# Fitting a minibinder to a Halomonas response regulator

How can a small helical protein grip a surface where oily and charged groups lie side by side? This site on a response regulator receiver protein from Halomonas offers leucine, phenylalanine and tryptophan among both acidic and basic residues. Covering nonpolar groups is usually favorable, but a charge that loses its surrounding water needs a partner in return.

Target sequence: MASNRSDVSVFVVDDDASVRRSLLRLLGAAGFQVAVFDAPDHFLDAVRFNKTDSCCLLLDITMPGSSGLLTIERMRQRGIDIPVIALSATDDELTRRMAKRRGAKLFFSKPVDDKALLDAIEWVTALNQNDG

Starting minibinder, 67 residues: NELSEGELARIRRAKKRAIREGKREVAKASTPKAKLRRVNRVLAKAGLDNEDKFQLQRRFKRYIAAQ

Folding the sequences together gives this model.
């Protein structure tokens, strides 16, 4: 269990460069270790099976071709057990339900409030919230 | 599909119980970190989905900060 933010790795998959830049800046300044990817395959190729215990994925599920939701399934098939926070350009109930059914821990429509996002990362990684 | 009236009532009762129990647990600890840890244990057992638990946890963060 991580006890400070510098032990937490946050992966970001979003095809929007401005979103990647903004999240890199926000999360880096907040003290997290951050890696950004412009496509699911780049993330999946880079992630090693023995990644840290304290990590999460911010995943844009509205990328073209349903590639975001497919990413969650591909992670399961490969045994990648990283908690997923789904980000969506749309706030439609079907997309939210599909993301949660696939195993996303939380779902937000973009733009996401900065404090809510930082709280969500701490929540899904159990940062400073377990007493051991 | 929309939740039934019965399911909504169950969720409301579970939230009320979690809030009541969480406040009791906050009172048992002296530091904000210890207060939040106790609250998280209540939420883990609350019979709520992840979204509701997360929103209550954020509510408790504000409650603890106001103490």
């Amino acid at each position: 269990m991580a006890s400070n933010r510098s032990d937490v790795s946050v992966f970001v998959v979003d095809d929007d460069a401005s979103v990647r830049r903004s999240l890199l800046r926000l999360l880096g300044a907040a003290g997290f270790q951050v890696a950004v990817f412009d496509a699911p395959d780049h993330f999946l190729d880079a992630v090693r099976f023995n990644k840290t215990d304290s990590c999460c994925l911010l995943l844009d599920i509205t990328m073209p071709g349903s590639s975001g939701l497919l990413t969650i399934e591909r992670m399961r098939q490969r045994g990648i057990d990283i908690p997923v926070i789904a980000l969506s350009a749309t706030d439609d109930e079907l997309t939210r339900r599909m993301a949660k059914r696939r195993g996303a821990k939380l779902f937000f429509s973009k733009p996401v409030d900065d404090k809510a996002l930082l709280d969500a990362i701490e929540w899904v990684t159990a940062l400073n919230q377990n007493d051991g | 599909n929309e939740l039934s009236e019965g399911e909504l009532a169950r969720i409301r009762r579970a939230k009320k119980r979690a809030i009541r129990e969480g406040k009791r647990e906050v009172a048992k600890a002296s530091t904000p970190k210890a207060k939040l840890r106790r609250v998280n244990r209540v939420l883990a057992k609350a019979g709520l989905d992840n979204e509701d638990k997360f929103q209550l946890q954020r509510r408790f963060k504000r409650y603890i900060a106001a103490q």

All structures and outcomes here are computed predictions, and none has been checked by experiment.

The starting binder meets the target mainly through helix 3. Its Phe54 rests against target Leu106, Phe108, Asp119, Ala120 and Trp123, and its Lys53 and Gln57 lie against that same tryptophan. Binder Arg58 and Lys61 form salt bridges with target Asp119, and Lys61 also reaches target Glu122. From helix 2, binder Arg37 and Asn40 touch target Gln129.

Each design mutates the current lead, meaning the best binder so far, and is compared with it.

## Design 1: p.Arg41Asn

What does p.Arg41Asn do to the predicted strength of the complex?

Result: Nothing notable, and the current lead stays. Neither the long, positive arginine nor the short, neutral asparagine makes a lasting target contact from this helix 2 position, which probably explains the indifference.

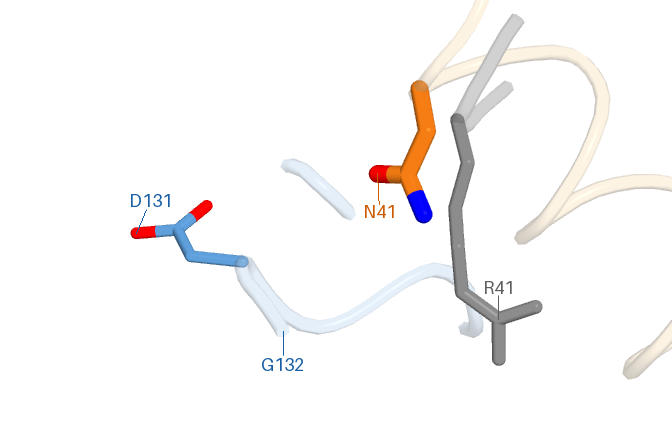
Binder p.Arg41Asn near target Asp131 and Gly132, with the old side chain gray, the new one orange and target residues blue. Each close-up shows one of several predicted models, with close polar atoms joined by dashes; the description keeps to bonds found in a majority of the models.

## Design 2: p.Leu3Glu and p.Ile11Val

Would you keep the variant with p.Leu3Glu and p.Ile11Val, or drop it?

Result: Keep it; predicted binding improves, and it becomes the current lead. Helix 1 gains an acid and a smaller branched side chain, but neither position engages the target before or after. Elsewhere, binder Arg37 leaves target Gln129. The contacts do not explain the gain.

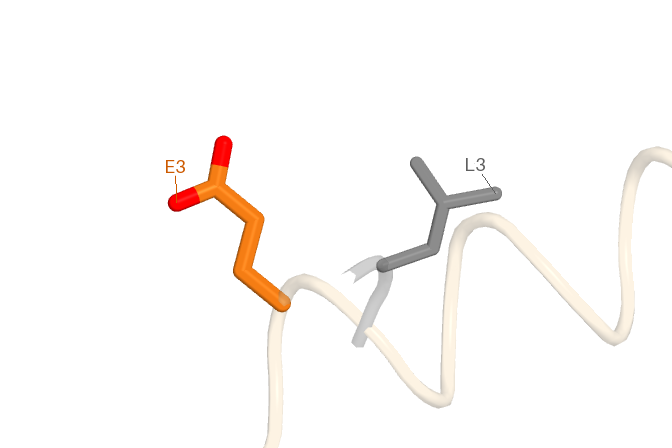
Binder p.Leu3Glu, with the old binder laid onto the new pose and no target residue close enough to draw.

## Design 3: p.Leu43Tyr and p.Asn50Asp

Are p.Leu43Tyr and p.Asn50Asp expected to increase the binder's affinity for the target?

Result: No; a decrease is expected, so both are dropped. On helix 3, Asn50 only grazes target Lys105, Leu106 and Trp123, whereas Asp50 forms a salt bridge with that lysine. Position 43, on helix 2, has no stable target contact in either form. The bulkier tyrosine may disturb the binder, or stripping water from aspartate may cost more than the bridge repays.

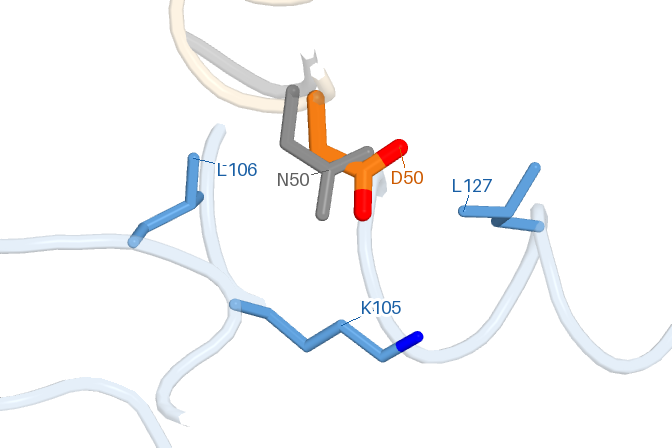
Binder p.Asn50Asp with target Lys105, Leu106 and Leu127.

## Design 4: p.Asn50Ala and p.Lys53Leu

Claim: the variant with p.Asn50Ala and p.Lys53Leu is a better binder than the current lead. Agree or disagree?

Result: Disagree; it is predicted to bind far worse and is discarded. Helix 3 loses a lightly engaged amide and the lysine that lies against target Trp123. The variant cannot be placed reliably, so its contacts are unknown. A long, flexible lysine may suit the tryptophan ring better than branched leucine does, but either mutation could be responsible.

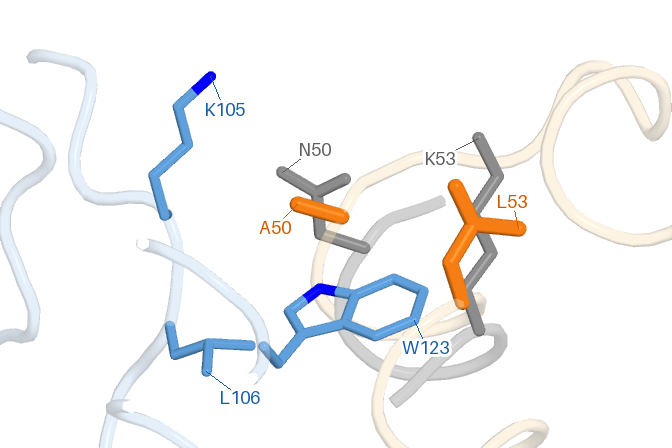
Binder p.Asn50Ala and p.Lys53Leu with target Lys105, Leu106 and Trp123.

## Design 5: p.Arg37Thr and p.Arg41Tyr

Do p.Arg37Thr and p.Arg41Tyr weaken binding?

Result: Yes, they are predicted to, and both helix 2 arginines stay. Arg37 rests against target Asn130, while the shorter Thr37 only brushes target Gln129 and Gly132. Position 41 remains unengaged. Binder Lys33 and Glu51 gain salt bridges to target Asp131 and Arg96, respectively, so extra charge pairs do not guarantee a better design.

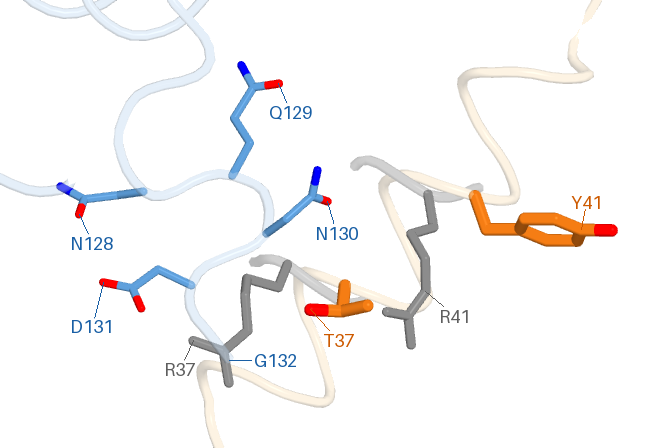
Binder p.Arg37Thr and p.Arg41Tyr beside the target stretch from Asn128 to Gly132.

## Design 6: p.Leu8Glu and p.Asn50Glu

What is the predicted effect of p.Leu8Glu and p.Asn50Glu on binding?

Result: Positive. Both enter the current lead. Where Asn50 makes only glancing contact, the longer Glu50 settles against target Lys105 and Trp123 and hydrogen-bonds to the tryptophan. Its reach is a plausible reason for the gain. Position 8, on helix 1, has no steady target contact before or after, although its new charge could contribute indirectly.

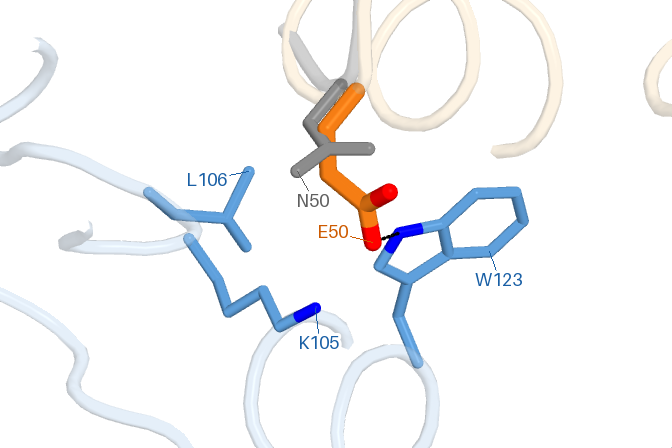
Binder p.Asn50Glu with target Lys105, Leu106 and Trp123.

## Design 7: p.Arg58Ala and p.Lys61Asn

What do p.Arg58Ala and p.Lys61Asn do to the modelled strength of the complex?

Result: They weaken it greatly and are rejected. In the current lead, both helix 3 residues pair with target Asp119, and Arg58 also lies against target Ala116. With neutral replacements, no dependable binding arrangement emerges. Losing the salt bridges probably outweighs any relief of repulsion between binder Lys61 and nearby target Lys115.

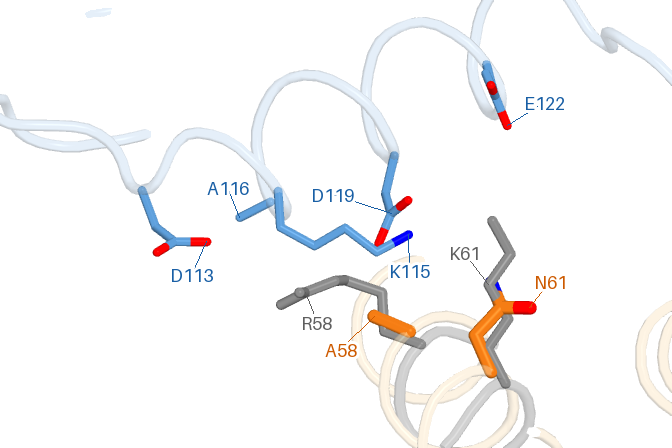
Binder p.Arg58Ala and p.Lys61Asn with target Lys115, Ala116, Asp119 and Glu122.

## Design 8: p.Glu50Gly and p.Glu51Thr

Would you keep or drop the variant with p.Glu50Gly and p.Glu51Thr?

Result: Drop it; predicted binding suffers badly. Gly50 loses the hydrogen bond to target Trp123. Thr51 still touches target Arg96 but trades the salt bridge for a hydrogen bond to the backbone of target Phe107. Binder Asp49 and Asp52 pair with that arginine instead, while binder Lys53 leaves target Trp123 and binder Lys61 loses its bridge to target Asp119. Glycine and threonine both favor helices less than glutamate does, so helix 3 may be unsettled.

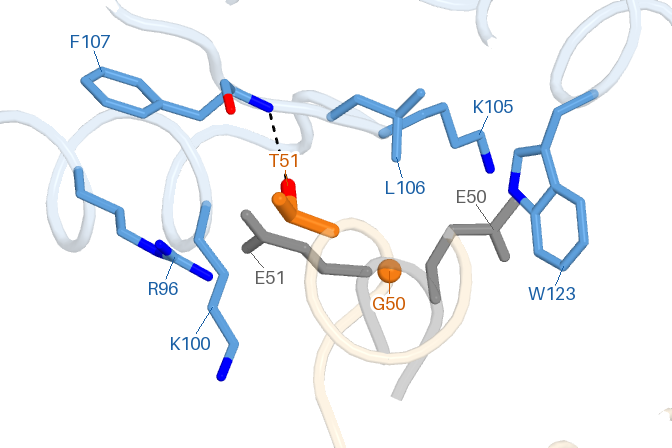
Binder p.Glu50Gly and p.Glu51Thr with target Arg96, Lys105, Phe107 and Trp123.

## Design 9: p.Glu50Phe

Is p.Glu50Phe expected to increase affinity for the target?

Result: No; a decrease is expected, and Glu50 stays. Phenylalanine keeps contact with target Lys105 and Trp123 and extends to target Leu106 and Val124, but it gives up the hydrogen bond and the negative charge. This single mutation suggests that polar pairing matters more here than broader nonpolar contact.

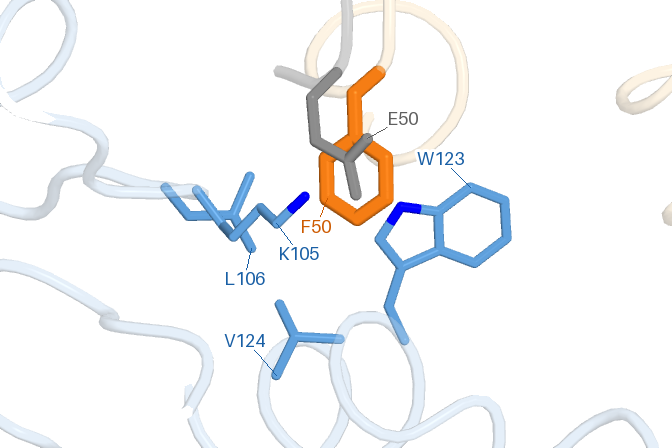
Binder p.Glu50Phe with target Lys105, Leu106, Trp123 and Val124.

## Design 10: p.Phe54Met and p.Arg58Ser

Claim: p.Phe54Met with p.Arg58Ser makes a better binder than the current lead. Agree or disagree?

Result: Disagree; computed binding is far worse, and neither is kept. Flexible methionine replaces the ring seated among target Leu106, Phe108 and Trp123, and serine cannot reproduce arginine's salt bridge to target Asp119. The variant's position on the target is uncertain. Either loss, or both, could be the cause.

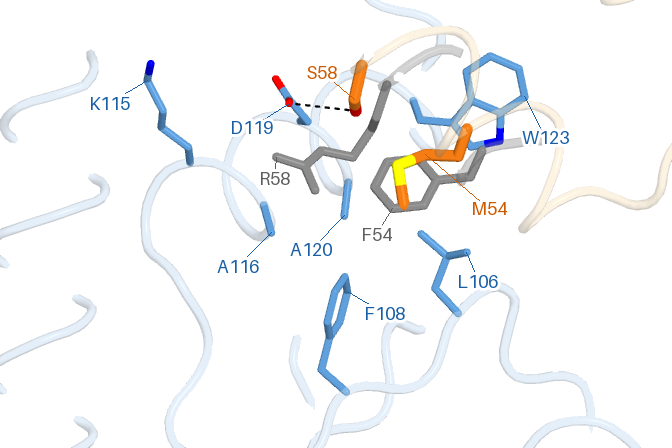
Binder p.Phe54Met and p.Arg58Ser with target Leu106, Phe108, Asp119 and Trp123.

## Design 11: p.Asp49Glu

Does p.Asp49Glu weaken binding?

Result: No, predicted binding looks unaffected, and the current lead keeps Asp49. From the loop before helix 3, either acid forms a salt bridge with target Lys100. The loop and the flexible lysine can probably accommodate the extra length.

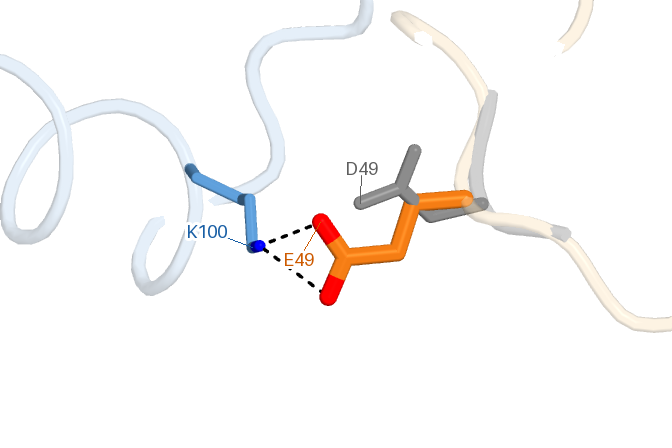
Binder p.Asp49Glu with target Lys100.

## Design 12: p.Glu50Leu and p.Lys53Met

What is the computed effect of p.Glu50Leu and p.Lys53Met on binding?

Result: Negative, and strongly so; both are discarded. Two charged side chains touching target Trp123 become nonpolar, and no trustworthy pose results. Leucine cannot make glutamate's hydrogen bond, and methionine resembles lysine's chain without its charge. The tryptophan's surroundings seem to require more than greasy neighbors.

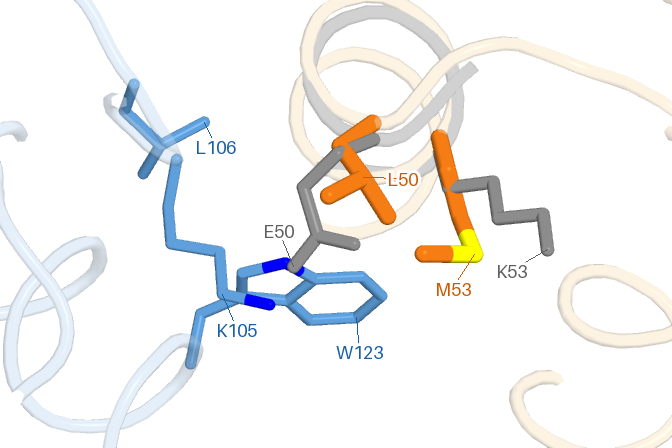
Binder p.Glu50Leu and p.Lys53Met, laid onto the earlier design's pose, with target Lys105, Leu106 and Trp123.

## Design 13: p.Asn40Ser and p.Arg58Tyr

What do p.Asn40Ser and p.Arg58Tyr do to the predicted strength of the complex?

Result: They weaken it sharply, so the current lead stands. Tyr58 touches target Ala116 and Asp119 but cannot replace the salt bridge. On helix 2, Ser40 loses asparagine's faint contact with target Trp123 and Gln129. Binder Glu50 also leaves target Lys105, while binder Glu51 gains a bridge to target Lys100. The missing positive charge is a likely cause, though it is not isolated.

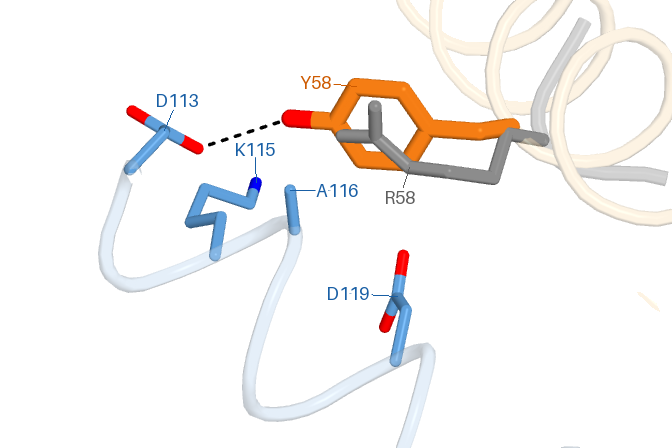
Binder p.Arg58Tyr with target Asp113, Lys115, Ala116 and Asp119.

## Design 14: p.Gln57Tyr

Would you keep the p.Gln57Tyr variant or drop it?

Result: Keep it; modelled binding improves, making this the current lead. Like glutamine, Tyr57 lies against target Trp123 from helix 3, and it adds a hydrogen bond to target Glu122. Binder Asn40 also settles against target Gln129. Tyrosine plausibly suits this spot by offering a ring to the tryptophan and a hydroxyl to the neighboring acid.

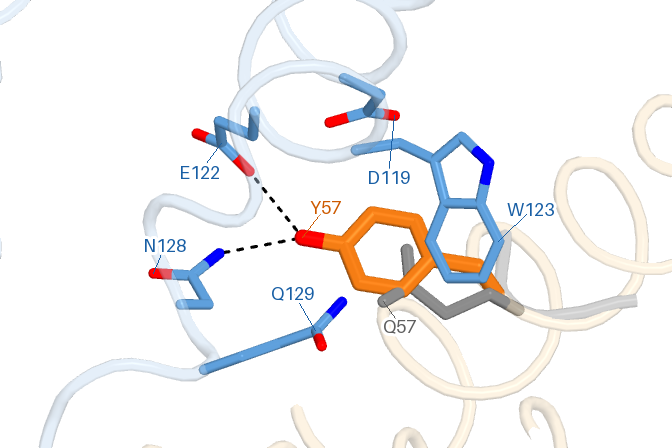
Binder p.Gln57Tyr with target Glu122, Trp123 and Gln129.

## Design 15: p.Glu51Asp and p.Arg58Ser

Are p.Glu51Asp and p.Arg58Ser expected to raise affinity?

Result: No; a large decrease is expected, and both are dropped. Asp51 keeps the salt bridge to target Arg96 and adds one to target Lys100. Ser58, however, scarcely reaches target Asp119, losing arginine's bridge there and its contact with target Ala116. Binder Glu50 also slips off target Lys105. Added pairing at the basic edge apparently cannot repay these losses.

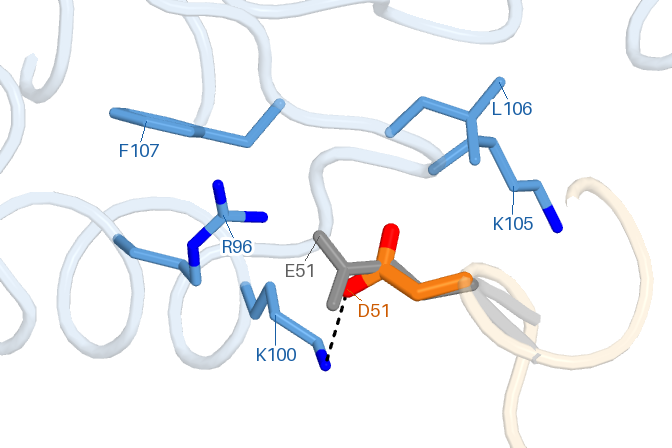
Binder p.Glu51Asp with target Arg96, Lys100 and Lys105.

## Design 16: p.Glu50Ile and p.Phe54Val

Claim: the variant with p.Glu50Ile and p.Phe54Val binds better than the current lead. Agree or disagree?

Result: Disagree; it is expected to bind far worse and is set aside. No convincing placement emerges, so the new contacts are unknown. Isoleucine lacks the group that hydrogen-bonds to target Trp123, and valine is probably too small to cover the patch beneath binder Phe54. Both also branch close to the backbone, which may strain helix 3.

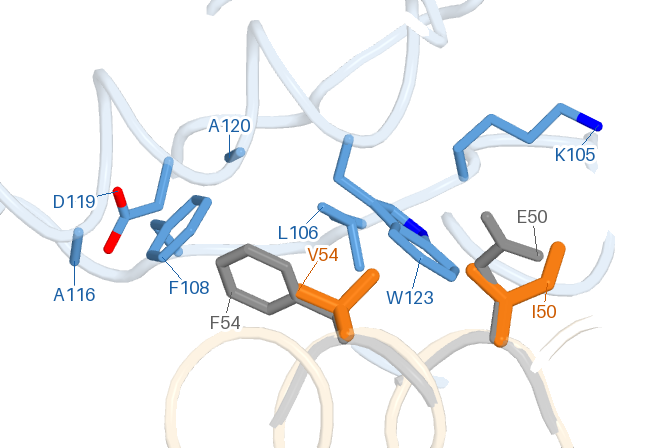
Binder p.Glu50Ile and p.Phe54Val, laid onto the earlier design's pose, with target Lys105, Leu106, Phe108 and Trp123.

## Design 17: p.Gln67Leu

Does p.Gln67Leu weaken binding?

Result: No, computed binding is about the same, and Gln67 stays. The binder's last residue makes no persistent target contact as either amide or hydrocarbon, so the added nonpolar surface presumably has nothing to cover.

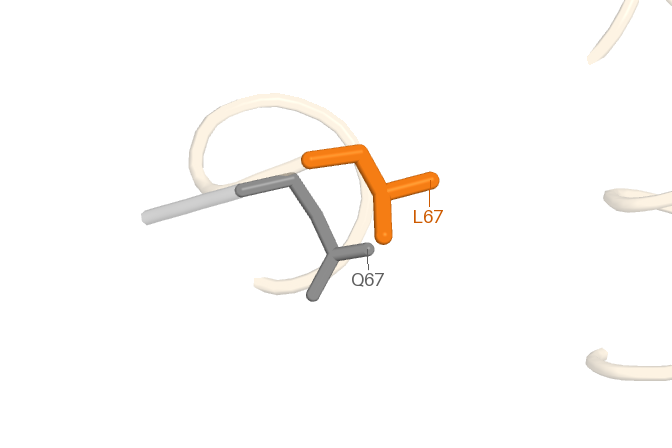
Binder p.Gln67Leu, with no target residue near enough to draw.

## Design 18: p.Pro32Ala and p.Glu50Asn

What effect are p.Pro32Ala and p.Glu50Asn predicted to have on binding?

Result: Positive. The pair joins the current lead. Asn50 still lies against target Trp123 but hydrogen-bonds to the backbone of target Lys105. Binder Asn40 leaves target Gln129 and takes over hydrogen bonding to the tryptophan, which binder Leu43 no longer touches. Position 32 stays unengaged, while binder Lys33 now meets target Met1.

Replacing proline may let helix 2 settle differently, which could explain why returning to the original asparagine works here. Neither mutation can be credited alone.

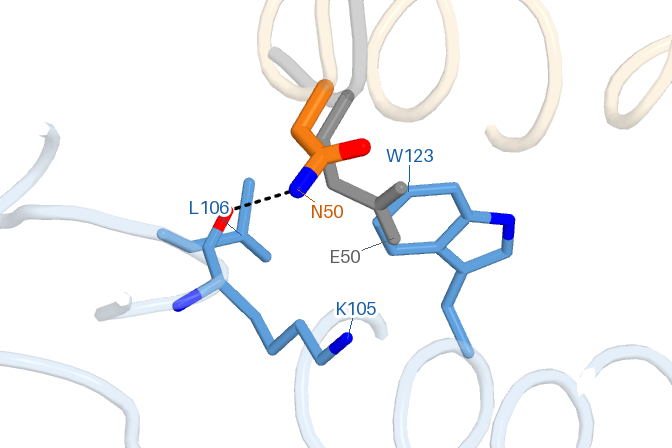
Binder p.Glu50Asn with target Lys105, Leu106 and Trp123.

## Design 19: p.Arg37Tyr and p.Asn50His

What do p.Arg37Tyr and p.Asn50His do to the computed strength of the complex?

Result: They weaken it and are not carried forward. His50 touches target Lys105 and Trp123 but lacks asparagine's backbone hydrogen bond. Tyr37 rests against target Gln129, whereas arginine only skims target Asn130, and binder Lys33 shifts from target Met1 to Asn128. The lost hydrogen bond may matter, though the helix 2 change could too.

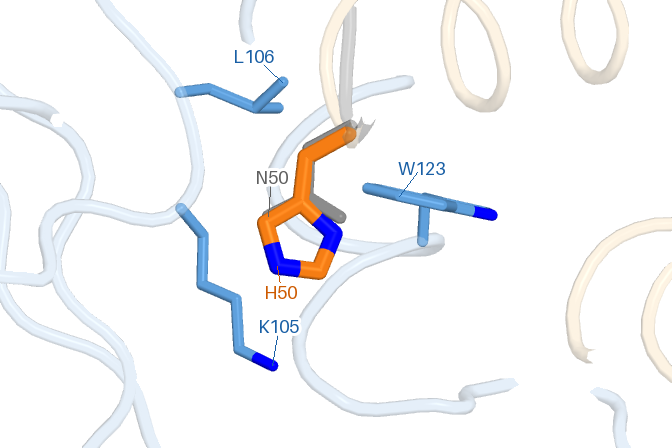
Binder p.Asn50His with target Lys105, Leu106 and Trp123.

## The resulting binder

Design 18 is the best overall and is predicted to bind far better than the start. It carries p.Leu3Glu, p.Leu8Glu, p.Ile11Val, p.Pro32Ala and p.Gln57Tyr, with position 50 back at asparagine.

Final sequence: NEESEGEEARVRRAKKRAIREGKREVAKASTAKAKLRRVNRVLAKAGLDNEDKFQLYRRFKRYIAAQ

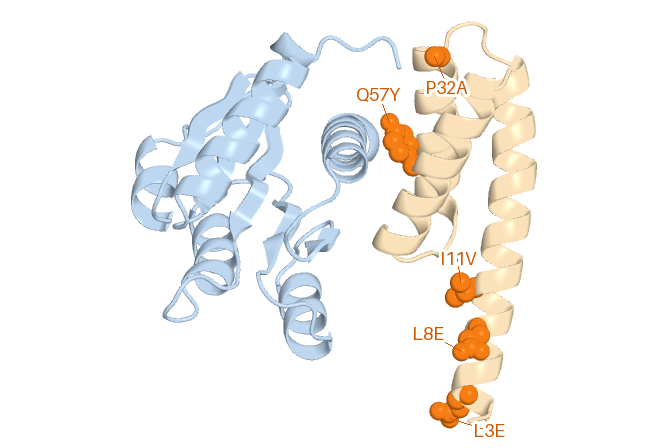
The whole final complex, with the target pale blue, the binder pale orange and side chains that differ from the start as orange spheres.

## What this target wants from a binder

The predictions favor a helix with an aromatic center and complementary charges at either end. Binder Phe54 covers the patch around target Leu106, Phe108 and Trp123, while binder Lys53 and Tyr57 lie against the tryptophan. Tyr57 is the only improvement isolated by a single mutation, although its hydrogen bond to target Glu122 does not persist in the final model.

At the acidic edge, they favor long, positive side chains: binder Arg58 and Lys61 meet target Asp119, and the lysine also meets target Glu122. At the basic edge, either acid at binder position 49 pairs with target Lys100, and binder Glu51 pairs with target Arg96. Binder position 50 does best with a side chain that makes a hydrogen bond, whether asparagine or glutamate; accompanying mutations prevent a clean ranking of the two.

The predictions argue against making binder position 50 nonpolar or replacing binder Lys53, Phe54 or Arg58. Every design that changes one of those three fares far worse, though always alongside a second mutation. They also caution against trading these contacts for extra salt bridges or bulk elsewhere.